# A nanobody against an antibiotic biosynthesis monooxygenase

Our target is an antibiotic biosynthesis monooxygenase from Rhodobacterales: MYVVTVSLTAVAGRAAELRAVLAENAARSVADEPGCRRFDVCETEGAPGRFFLYELYDDRAAFDSHLATPHYAVFRDRSAALVQDKEVQTHVLDPR

Here is the starting nanobody, numbered sequentially along its chain: QVKLEESGGGLVQAGGSLRLSCAASGRTDSLIWMGWFRQTPGKERELVAAIVMSNGATHYADSVKGRFTISRDNAKSTVYLQMNSLKPEDTAVYYCAADAYGSRREYWGPGTQVTVSS

Every structure and every effect on binding that follows is computed, and none is measured.

## CDR3 and the target's strand

We begin by changing the nanobody's glycine 102 to phenylalanine, which is predicted to weaken binding greatly. The glycine sits in CDR3, where its backbone hydrogen bonds to the backbone of Val88, in a strand of the target. With phenylalanine, the nanobody can no longer be placed reliably. Perhaps a large ring is hard to fit where the two backbones come so close. The starting design remains our baseline, the best so far.

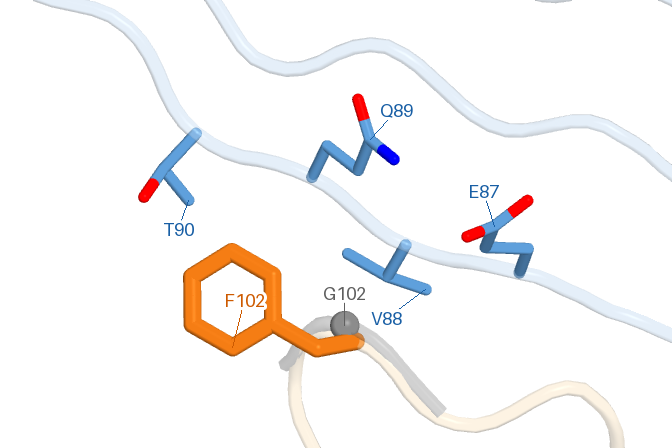
Glycine 102 to phenylalanine, with the old residue in gray, the new side chain in orange and the target's Glu87, Val88, Gln89 and Thr90 in blue. Here and below, any dashes link polar atoms that lie close in one sampled model; the description keeps to bonds found in a majority of the models.

Next door, we change tyrosine 101 to tryptophan. Predicted binding again weakens sharply. The tyrosine rests against the target's Phe63, Val88 and Thr90, spanning a helix and the strand, whereas the variant has no dependable binding position. Tryptophan is also aromatic, so its larger double ring is the likely difficulty. We keep the tyrosine.

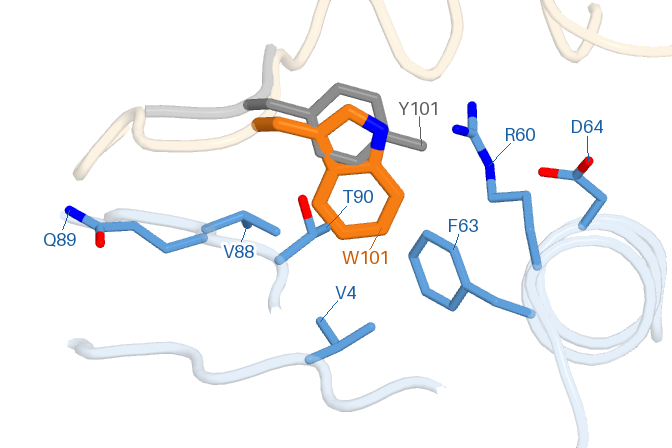
Tyrosine 101 to tryptophan, overlaid on the baseline pose near the target's Arg60, Phe63, Val88 and Thr90.

The third round takes aspartate 99 to glutamate, and the prediction is much weaker binding. This CDR3 aspartate lies against the target's Lys86 and forms a salt bridge with it. Glutamate keeps the charge and adds just one methylene group, yet no convincing complex emerges. That suggests the reach of the acid matters, so Asp99 stays.

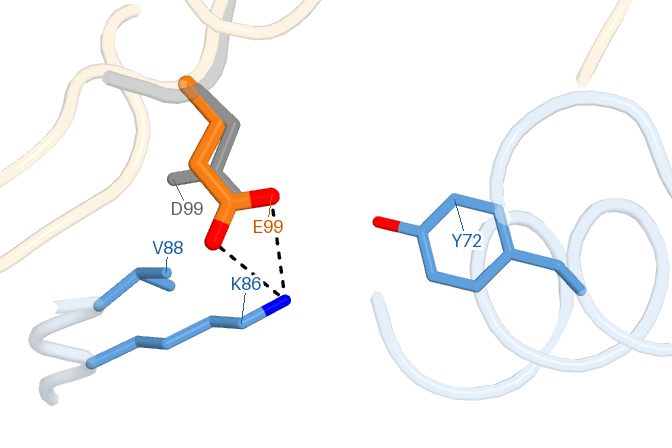
Aspartate 99 to glutamate, beside the target's Tyr72, Lys86 and Val88.

Now we make two mutations, tyrosine 101 to methionine and arginine 105 to tryptophan. Together they are predicted to weaken binding severely. The first replaces the ring beside the target's Phe63 with a flexible chain. The second puts a bulky ring on a residue whose backbone pairs with the target's Lys86. The resulting complex is too uncertain to interpret, and either mutation could be responsible. We carry neither forward.

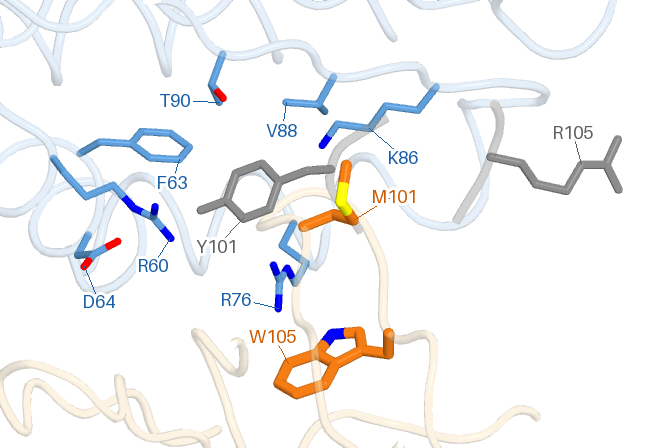
Tyrosine 101 to methionine and arginine 105 to tryptophan, with the target's Phe63, Arg76, Lys86 and Val88.

Round five combines asparagine 55 to arginine, in CDR2, with glycine 102 to leucine. Binding is expected to be far weaker. In the baseline, both residues hydrogen bond to the target's backbone, Asn55 at Asp64 and Gly102 at Val88. The variant has no trustworthy placement. Leucine may crowd the strand as phenylalanine might, but we cannot separate that from the arginine's effect. The baseline stands.

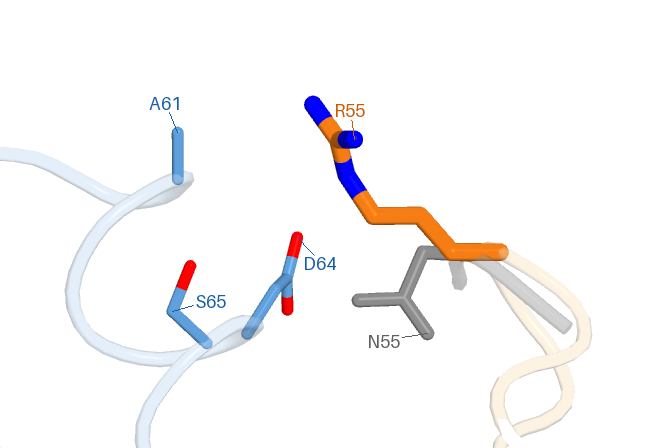
Asparagine 55 to arginine, superimposed on the baseline pose near the target's Ala61, Asp64 and Ser65.

## CDR1, CDR2 and the target's helix

Staying in CDR2, we change valine 52 to leucine. This is predicted to weaken binding a great deal. Valine sits against Leu67 on a target helix, and with leucine we lose any clear picture of the complex. Both are hydrophobic, so the trouble may be a longer side chain in a space that suits a compact one. We retain valine.

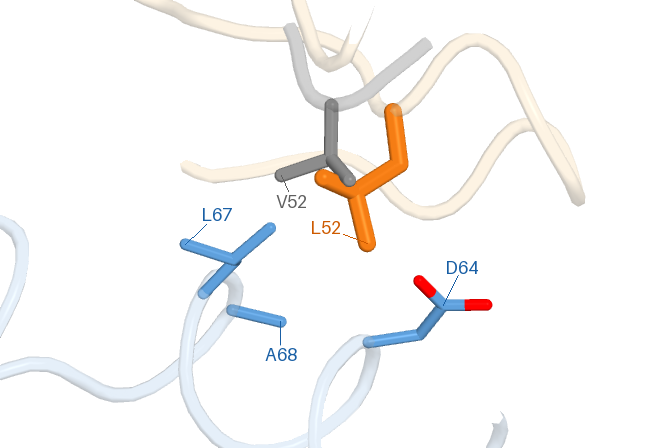
Valine 52 to leucine, facing the target's Asp64, Leu67 and Ala68.

The next round pairs isoleucine 32 to tyrosine, in CDR1, with alanine 57 to glutamate, in CDR2. The pair is predicted to strengthen binding greatly, and it becomes our baseline. Both positions keep their partners: residue 32 lies against the target's Leu67 and Val88, and residue 57 against its Ala68.

Around them, contacts shift. The nanobody's Leu47 now reaches the target's Ala73, and its Val52 reaches the target's Ala68. The hydrogen bond to the target's Tyr72 passes from the nanobody's Trp33 to its Asp99, while its Asn55 lets go of the target's backbone. Tyrosine may fill the space between helix and strand more fully, although the gain belongs to the two mutations together.

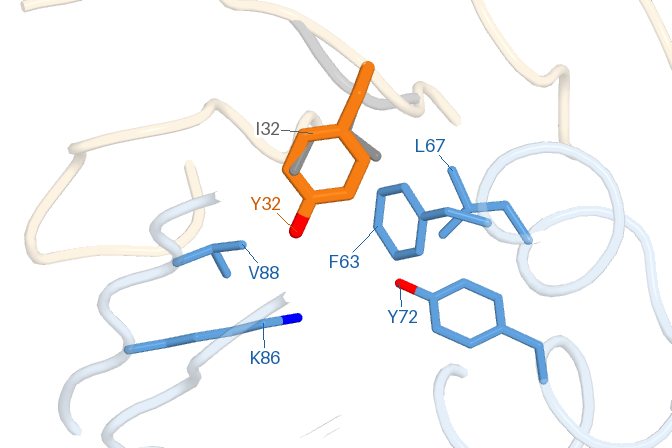
Isoleucine 32 to tyrosine, among the target's Phe63, Leu67, Tyr72, Lys86 and Val88.

On that baseline, we change serine 54 to asparagine and asparagine 55 to lysine. Predicted binding weakens. The new Asn54 preserves serine's hydrogen bond to the target's Asp64 and also leans against that residue. Lys55, like the asparagine before it, only grazes the helix. These contacts do not explain the loss, and we discard both mutations.

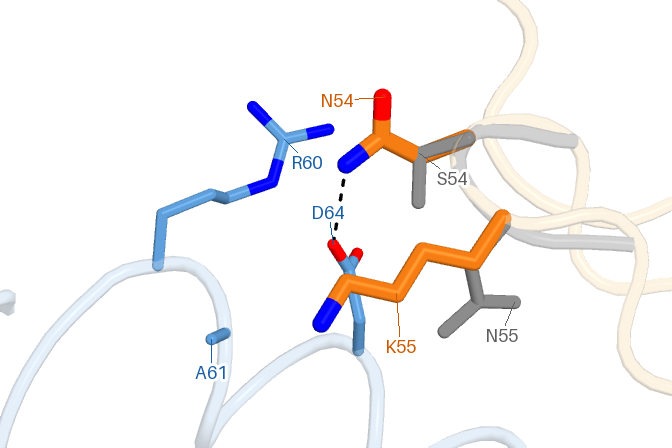
Serine 54 to asparagine and asparagine 55 to lysine, near the target's Arg60, Ala61 and Asp64.

## The target's Arg76 and the neighboring strand

Back in CDR3, round nine takes glutamate 106 to lysine. The charge reversal is predicted to weaken binding drastically. In the baseline, glutamate forms salt bridges with the target's Arg76 and Lys86. Lysine loses both, and the nanobody adopts a different pose, with Lys106 lying along the target's Val83, Gln84 and Asp85 and hydrogen bonding to the Val83 backbone. Repulsion between positive charges is a plausible cause. We keep the glutamate.

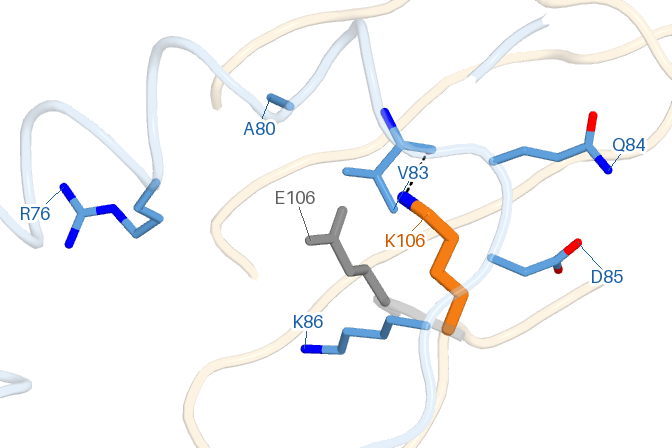
Glutamate 106 to lysine, with the target's Arg76, Val83, Gln84, Asp85 and Lys86.

We then change glycine 102 to asparagine, which is predicted to strengthen binding and joins the baseline. The backbone hydrogen bond to the target's Val88 persists, and no new contact accounts for the gain. We do learn that glycine is not required here. A modest polar side chain may sit beside the strand more comfortably than a bulky hydrophobic one.

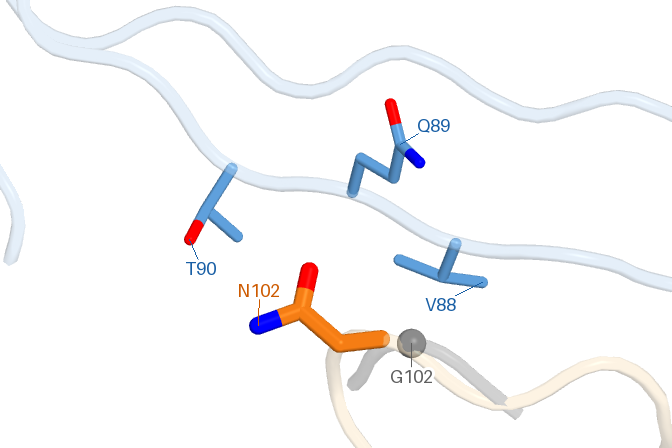
Glycine 102 to asparagine, alongside the target's Val88, Gln89 and Thr90.

Round eleven brings tryptophan 33 to threonine together with valine 52 to tyrosine. The computed effect is a large weakening of binding. In CDR1, Trp33 covers the target's Tyr72 and Arg76, while Val52 in CDR2 meets the target's Leu67 and Ala68. The variant finds no credible docking position. It may leave a hollow at one site, overfill the other, or both. Neither mutation is kept.

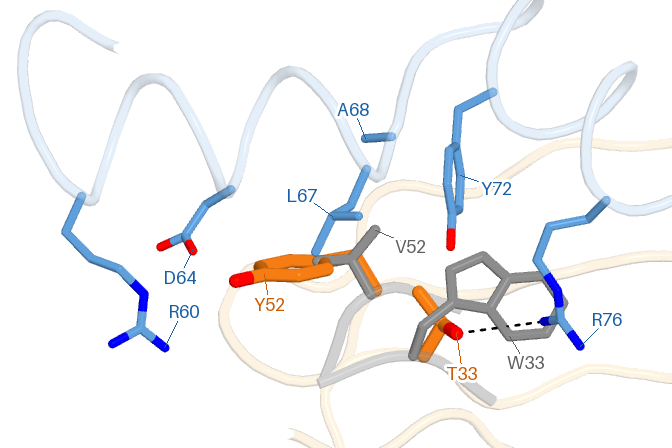
Valine 52 to tyrosine and tryptophan 33 to threonine, with the target's Leu67, Ala68, Tyr72 and Arg76.

Next comes arginine 104 to lysine, which leaves predicted binding essentially unchanged. This CDR3 arginine only brushes the target's strand from Asp85 to Glu87, and lysine settles against Glu87 with the same positive charge. Elsewhere, the nanobody's Glu44 gains contact with the target's Ala81, while its Glu106 slips off the target's Val83. With no clear advantage, we stay with arginine.

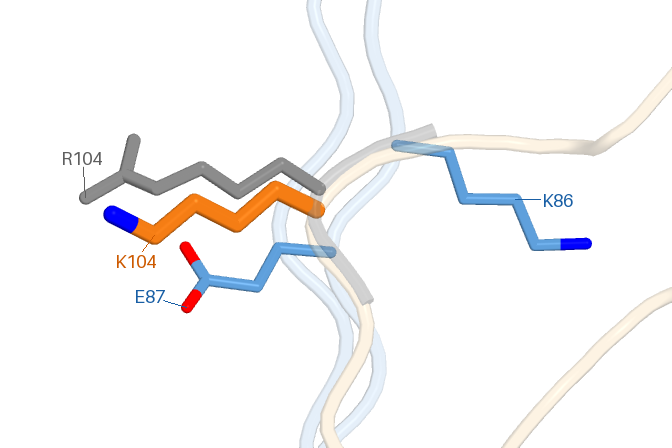
Arginine 104 to lysine, next to the target's Lys86 and Glu87.

In the same loop, we change alanine 100 to isoleucine and serine 103 to glutamine. These are predicted to weaken binding. Alanine lightly touches the target's Val88, and isoleucine makes no consistent contact. Position 103 skims the strand either way. The cost may be indirect, through the loop's shape, since the nanobody's Tyr101 loses a hydrogen bond that it makes to the target's Arg60 in the baseline. The shifts at the nanobody's Glu44 and Glu106 recur, but they came without a penalty in the previous round. We set this pair aside.

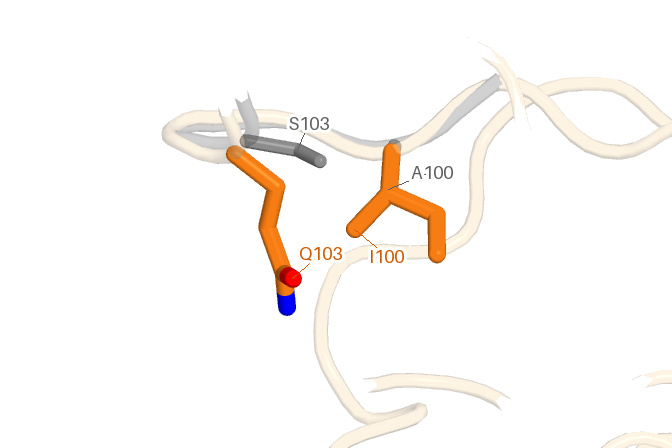
Serine 103 to glutamine and alanine 100 to isoleucine, with no target residue near enough to be drawn.

Round fourteen changes tryptophan 33 to aspartate. Binding is predicted to weaken substantially. Aspartate does form a salt bridge with the target's Arg76, but it gives up the ring's contact with both that arginine and the target's Tyr72. The nanobody's Glu106 also parts from the target's Val83. Apparently a new charge pair cannot replace a broad aromatic surface here, so tryptophan stays.

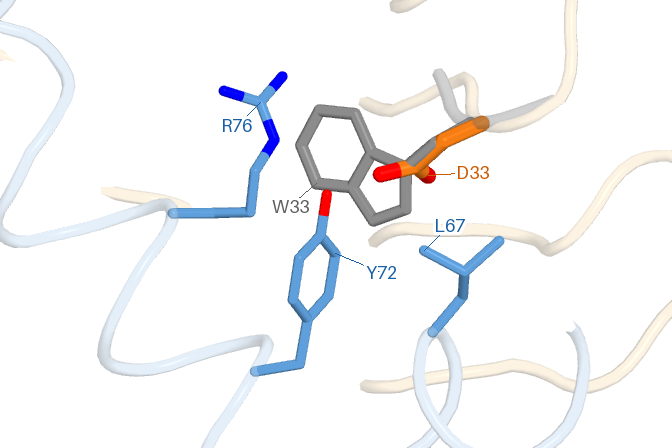
Tryptophan 33 to aspartate, facing the target's Leu67, Tyr72 and Arg76.

## The patch around the target's Phe63

We now combine glutamate 57 to leucine with tyrosine 101 to phenylalanine. This round is predicted to strengthen binding, and both mutations enter the baseline. Leucine keeps the contact with the target's Ala68, offering a nonpolar partner for its methyl group. Phenylalanine gives up the hydrogen bond to the target's Arg60, but still rests on Arg60, Phe63 and Thr90 and adds Val88. Better hydrophobic matching at either site could explain the gain, and the tyrosine hydroxyl appears dispensable.

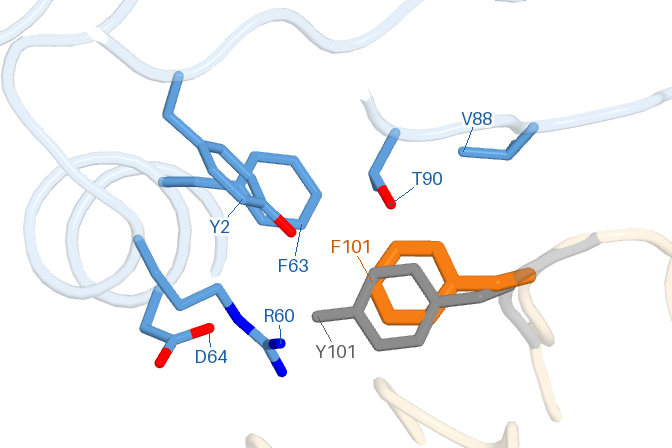
Tyrosine 101 to phenylalanine, among the target's Arg60, Phe63, Val88 and Thr90.

From there we take phenylalanine 101 to proline, and predicted binding weakens. Of the ring's partners on the target, proline retains only Thr90. The nanobody's Ser103 gains a backbone hydrogen bond with the target's Val88, and its Glu44 meets the target's Ala81. However, its Glu106 and Trp108 lose touch with the target's Val83 and Ala80, respectively. Proline is probably too small to cover the patch, and it may also reshape the loop. We keep phenylalanine.

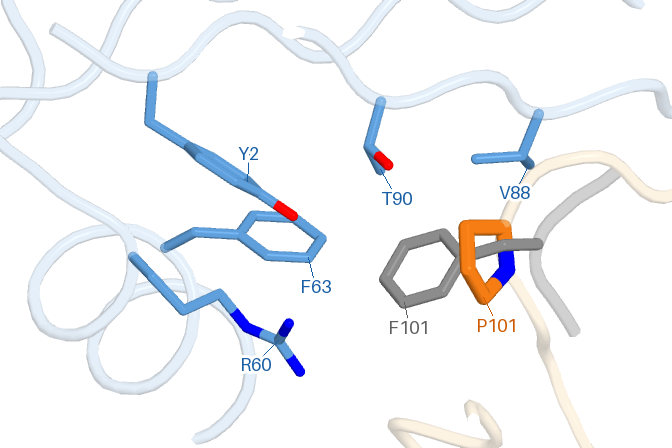
Phenylalanine 101 to proline, with the target's Tyr2, Arg60, Phe63, Val88 and Thr90.

## The interface as a whole

Our best design carries Tyr32, Leu57, Phe101 and Asn102. Its interface is modelled with confidence, and it is predicted to bind far more strongly than the starting nanobody.

Here is its sequence: QVKLEESGGGLVQAGGSLRLSCAASGRTDSLYWMGWFRQTPGKERELVAAIVMSNGLTHYADSVKGRFTISRDNAKSTVYLQMNSLKPEDTAVYYCAADAFNSRREYWGPGTQVTVSS

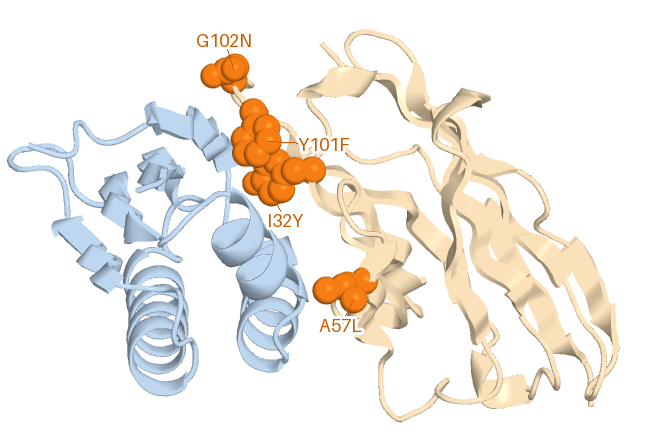
The final complex, with the target in pale blue, the nanobody in pale orange and the side chains that differ from the start as orange spheres.

So what does this target want from a binder? The predictions favor aromatic rings across its helices and strand: Tyr32 on the target's Phe63, Leu67 and Val88, Trp33 on its Tyr72 and Arg76, and Phe101 on its Arg60, Phe63, Val88 and Thr90. In CDR2, they favor a compact valine at 52 and accept leucine at 57. Remember that Tyr32, Leu57 and Phe101 each arrive with a second mutation, so their individual contributions are uncertain.

They also favor acids facing the target's Arg76 and Lys86, namely a short aspartate at nanobody position 99 and a glutamate at 106. CDR3 pairs with the target's strand through the backbones of residues 102, 104 and 105, with asparagine preferred at 102 and either arginine or lysine serving at 104. The framework's Phe37, Glu44, Leu47 and Trp108 extend the interface, though no round tests them.

Finally, the predictions argue against bulky hydrophobic residues at nanobody position 102, longer side chains at 52 or 99, a positive charge at 106, and losing the ring at 33. At 101, they favor a single aromatic ring over both the larger tryptophan and the smaller proline.